Scientist: The target is a carrier domain-containing protein from Helicobacter, possibly just one domain of it, and the binder is a nanobody.

Target sequence: MEKIYKKLQDILELDVINDKDLLEDFEDWDSLSIITLITFLDKEYGIVLYTNEIKSAKTVGDLVALIQKKR

Starting nanobody: QVQLVESGGGSVQAGGSLRLSCAASGQISIIKRVGWFRQAPGKEREGVAALRISRGTTYYADSVKGRFTVSLDNAKNTVYLQMNSLKPEDTALYYCAAATRGYKDWDNEKRYDYWGQGTQVTVSA

Predicted starting complex, target first:
Amino acid sequence: MEKIYKKLQDILELDVINDKDLLEDFEDWDSLSIITLITFLDKEYGIVLYTNEIKSAKTVGDLVALIQKKR
Amino acid sequence: QVQLVESGGGSVQAGGSLRLSCAASGQISIIKRVGWFRQAPGKEREGVAALRISRGTTYYADSVKGRFTVSLDNAKNTVYLQMNSLKPEDTALYYCAAATRGYKDWDNEKRYDYWGQGTQVTVSA
């Protein structure tokens, strides 16, 4: 949980992250960042997610909920 | 918690050059992007150029590409706007602004949290 938010903060270069933040608003939310996140989730939690699944999340909160559902 | 002070404005003939400075003080570590905006009399404020601090990426309005260059001096906490080949259409009050988040829309003034007072640039024909 905490590691997921920390990883998103690192990817997006955010000092503060909110569940209502729209992922598509950020310059750093791109294909490379999505792959980075997918690799992290597999390594840390054994979670397998694909790019289309990650892209279905609109907000940070939506993405975290999606990840939590797969744990 | 961040203050921005512009300097370097003035009057020049068309074809001339000016360099604007934007000195930052206070909690400068929270700044992720610095942008330059300008407002001509009777017009809306528009984005001119921007710099993403961490990545060094620069952005320019089409009207200034190839003529204006934005740069950073980390030691002085100062962002510069080098304006070359100035035209009368560049006449405006120039503002620097700082954003605490790296939004895609670099030219959207609503994304910027801190603003300087502005410095006047006047380009005569």

What is the site like?

Colleague: It is an acidic stretch of loops and helix from target L12 to W29, numbering each chain sequentially rather than by an antibody scheme. All structures and binding effects here are computed, not measured.

Scientist: Each variant is compared with the parent, the best design so far. Binder I30, in CDR1, only grazes target D15. Should I30T go into affinity maturation?

Colleague: It is optional; predicted binding seems unaffected, so the parent stays. Threonine also just brushes D15.

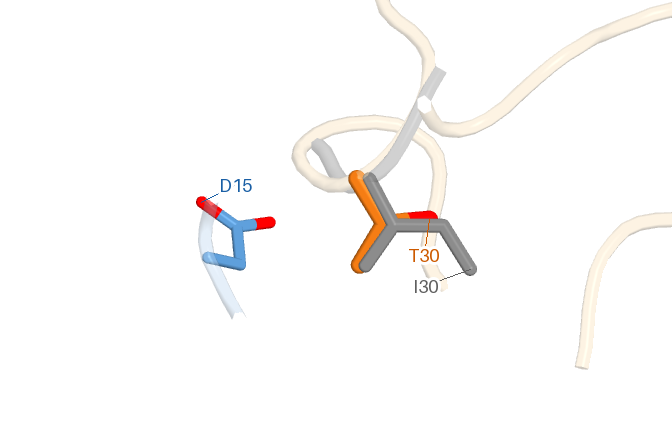
I30T beside target D15, with the old side chain gray, the new one orange and target residues blue. Each close-up shows one of several predicted models, with close polar atoms joined by dashes; the discussion ignores those that don't recur across predictions.

Scientist: In CDR3, binder K104 lies against target E24 through E27, forming a salt bridge with E24 and hydrogen bonds to the E24 and D25 backbones. Is K104R an upgrade?

Colleague: Yes, a predicted upgrade, and it becomes the parent. Arginine keeps those bonds and adds hydrogen bonds to the backbones of target F26 and W29. Its broad guanidinium group probably reaches carbonyls that lysine's amine cannot serve at once.

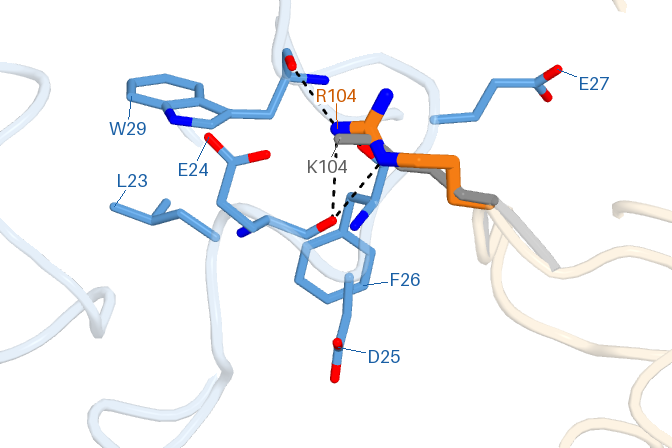
K104R with target E24, D25, F26, E27 and W29.

Scientist: True or false: I30V, at the binder's glancing contact with target D15, would outperform the parent.

Colleague: False, the two are expected to tie, and I30 stays. Valine hardly reaches D15 either.

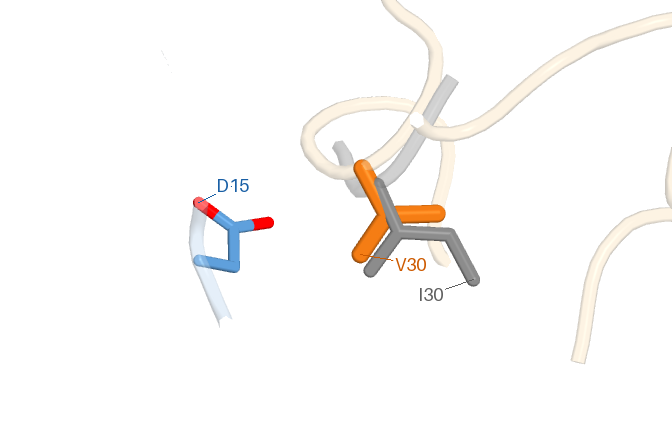
I30V beside target D15.

Scientist: Binder R33, in CDR1, forms a salt bridge with target E27. What does R33Y do to affinity?

Colleague: It sharply reduces predicted affinity, so R33 stays. Tyrosine hydrogen-bonds to E27, but the salt bridge goes, as does binder Y59's packing against E27. A neutral donor seems a poor substitute for positive charge here.

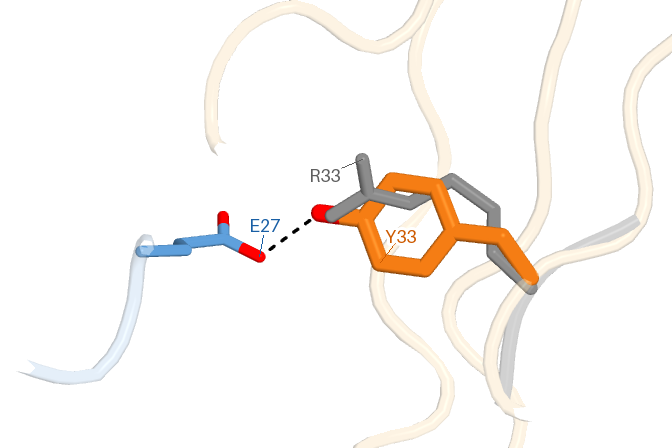
R33Y beside target E27.

Scientist: With I30S, shrinking the side chain that skims target D15, would the binder lose grip?

Colleague: No, its modelled grip stays about the same, and the parent stands. Serine skims D15 too, a contact apparently too marginal to distinguish these side chains.

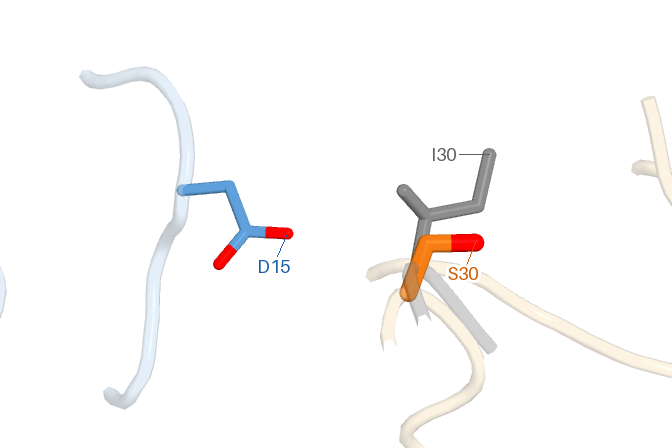
I30S beside target D15.

Scientist: Binder Y103, in CDR3, rests against target D25 and F26. Should Y103R go into affinity maturation?

Colleague: No; it is predicted to undermine binding severely. The variant has no reliable bound arrangement, so contacts cannot explain why. Extra positive charge apparently does not suit every position, even on an acidic site.

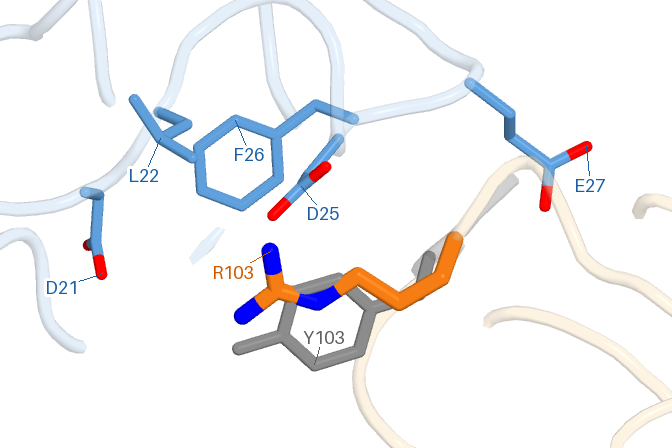
Y103R with target D21, L22, D25, F26 and E27.

Scientist: Y103M replaces that ring on target D25 and F26 with a flexible, nonpolar chain. Is it an upgrade?

Colleague: No, a large predicted downgrade, so Y103 stays. Again the binder cannot be placed with any certainty, though the result suggests that hydrophobicity alone is insufficient.

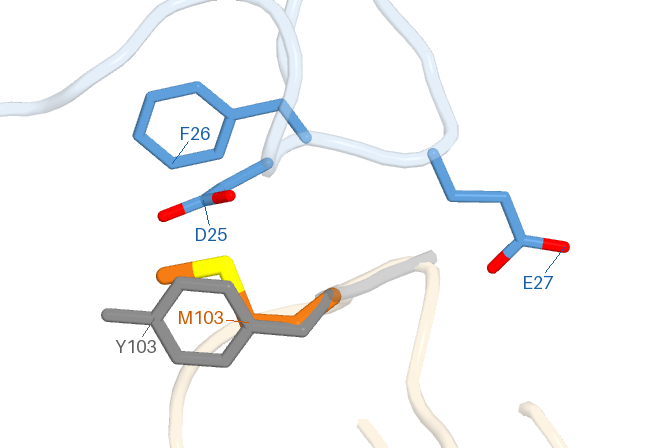
Y103M with target D25, F26 and E27.

Scientist: Binder G102, in CDR3, shares a backbone-to-backbone hydrogen bond with target E27. True or false: G102L would outperform the parent.

Colleague: True, it is expected to bind better, and joins K104R in the parent. Leucine keeps that bond and leans against target E13, although binder R101 stops packing against target L14. Covering the nonpolar stem of the glutamate may supply the gain.

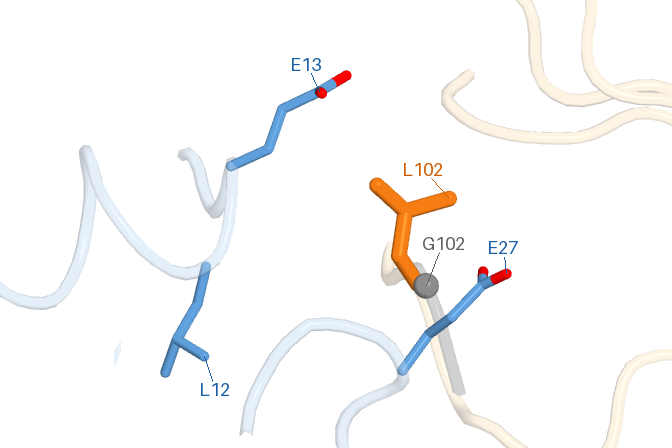
G102L with target L12, E13 and E27.

Scientist: Binder Y59, in CDR2, lies against target E27 and hydrogen-bonds to it. What does Y59L do to affinity?

Colleague: It leaves computed affinity about the same, and is not carried forward. Leucine makes no lasting target contact. Perhaps binder R33 and R52, both salt-bridged to E27, hold it well enough.

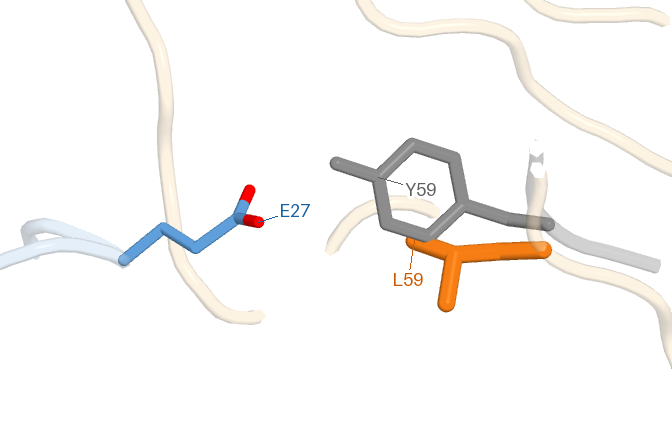
Y59L beside target E27.

Scientist: Binder E109, in CDR3, has no persistent contact with the target. Would the E109P variant lose grip?

Colleague: No, its predicted grip is much the same, so the parent stays. Proline does not engage the target either, and the loop seems to tolerate its stiffness.

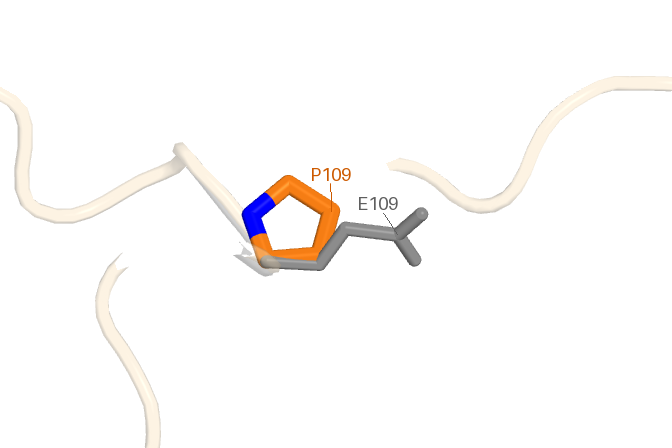
E109P, with no target residue near enough to draw.

Scientist: Y103L puts a branched side chain where the binder's ring meets target D25 and F26. Should it go into affinity maturation?

Colleague: No; modelled binding suffers badly. Leucine still touches both, but binder R55 and R104 lose their salt bridges to target D28 and E24, respectively, and binder R101 loses its hydrogen bond to the target V16 backbone. The ring may help seat the wider interface.

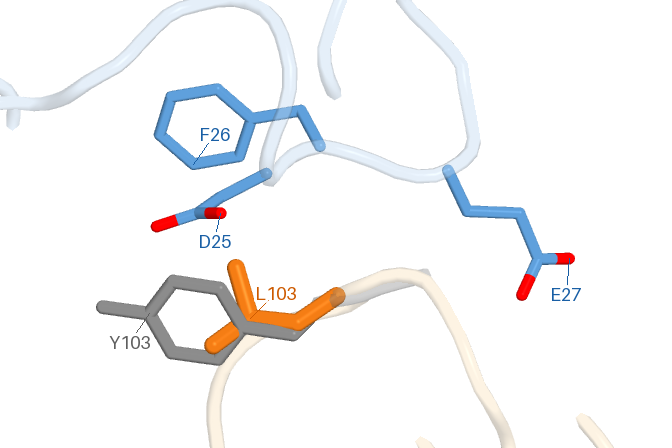
Y103L with target D25, F26 and E27.

Scientist: Is Y103V, at that same contact with target D25 and F26, an upgrade?

Colleague: No, a predicted downgrade, and tyrosine stays. Valine reaches only D25, and binder R104 no longer rests against target E27. The missing ring probably matters again, but the contacts do not explain why valine costs less than leucine.

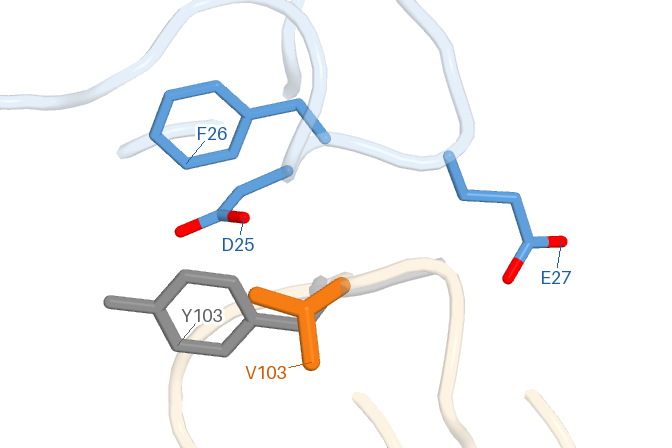
Y103V with target D25, F26 and E27.

Scientist: Binder L102 covers target E13 and bonds to the E27 backbone. True or false: L102S would outperform the parent.

Colleague: False, it is expected to underperform, so L102 stays. Serine keeps the backbone bond but loses E13, while binder R101 regains target L14. This mirrors glycine, supporting the idea that leucine's packing is worth more than the L14 contact.

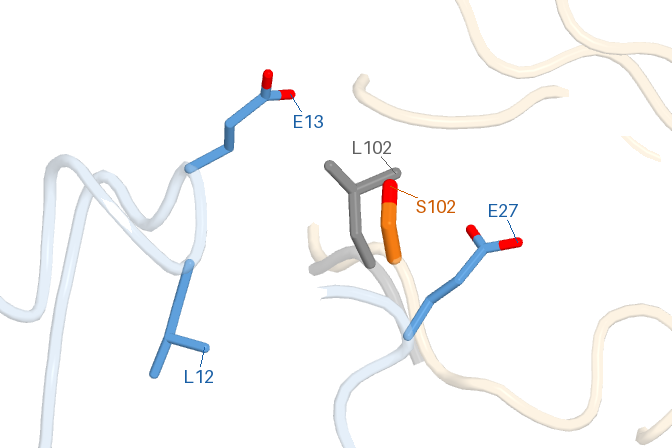
L102S with target L12, E13 and E27.

Scientist: Binder R104 pairs with the charge of target E24, lies against F26 and E27, and hydrogen-bonds along that loop's backbone. What does R104M do to affinity?

Colleague: It reduces predicted affinity, so R104 stays. Methionine retains only the backbone bond to target D25 and the packing against E27, and binder R55 loses its bridge to target D28. Length without charge or hydrogen-bond donors seems inadequate.

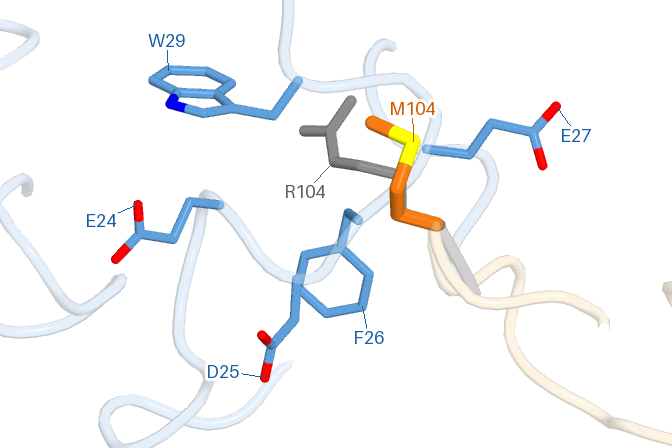
R104M with target E24, D25, F26, E27 and W29.

Scientist: Binder S54, in CDR2, hydrogen-bonds to target E13. Would the S54L variant lose grip?

Colleague: No, its computed grip is about level, and the parent stands. Leucine packs against E13 instead, and binder R55 gains a salt bridge to it, which may offset the lost hydrogen bond.

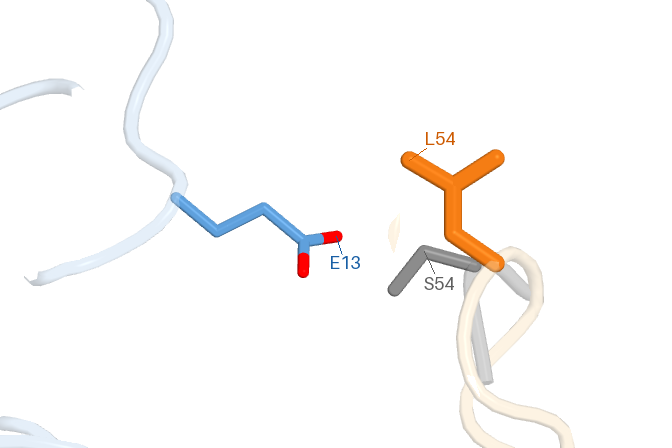
S54L beside target E13.

Scientist: Binder R55, in CDR2, forms a salt bridge with target D28. Should R55N go into affinity maturation?

Colleague: It is optional; predicted binding hardly moves, and R55 stays. Asparagine has no stable target contact. The bridge may be dispensable because binder R52 also pairs with D28.

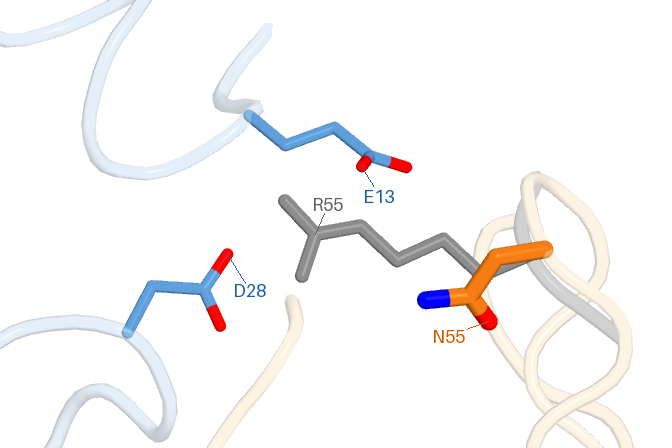
R55N with target E13 and D28.

Scientist: Which design comes out best overall?

Colleague: G102L+K104R, which has a confidently modelled interface and is predicted to bind far better than the starting nanobody.

Its sequence: QVQLVESGGGSVQAGGSLRLSCAASGQISIIKRVGWFRQAPGKEREGVAALRISRGTTYYADSVKGRFTVSLDNAKNTVYLQMNSLKPEDTALYYCAAATRLYRDWDNEKRYDYWGQGTQVTVSA

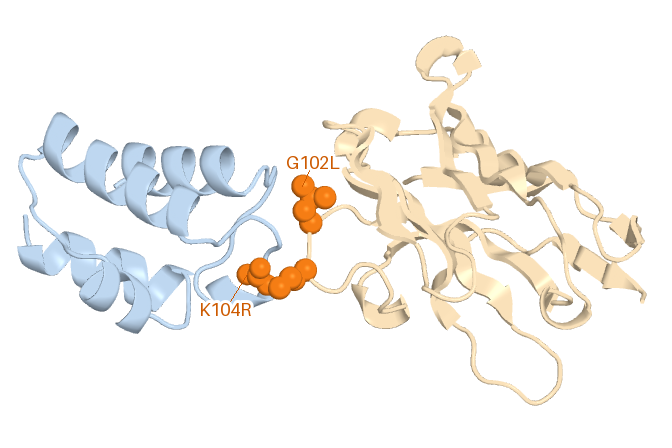
The whole final complex, with the target pale blue, the binder pale orange and the G102L+K104R side chains as orange spheres.

Scientist: So what does this target want from a binder?

Colleague: The predictions favor well-placed positive charge and a closely fitting CDR3. On the binder, that means arginine at 33 for target E27, and arginine at 104 for target E24 and the nearby backbone. They also favor leucine at 102 against target E13, and tyrosine at 103 against target D25 and F26. Binder K32, R52, R101 and R111 make further salt bridges, though no variant tests their importance.

Binder positions 30, 54, 55, 59 and 109 tolerate the individual substitutions tried, without predicted gain. The changes to avoid are removing the charge at 33 or 104, shrinking 102, and replacing the ring at 103 with an aliphatic or positively charged side chain.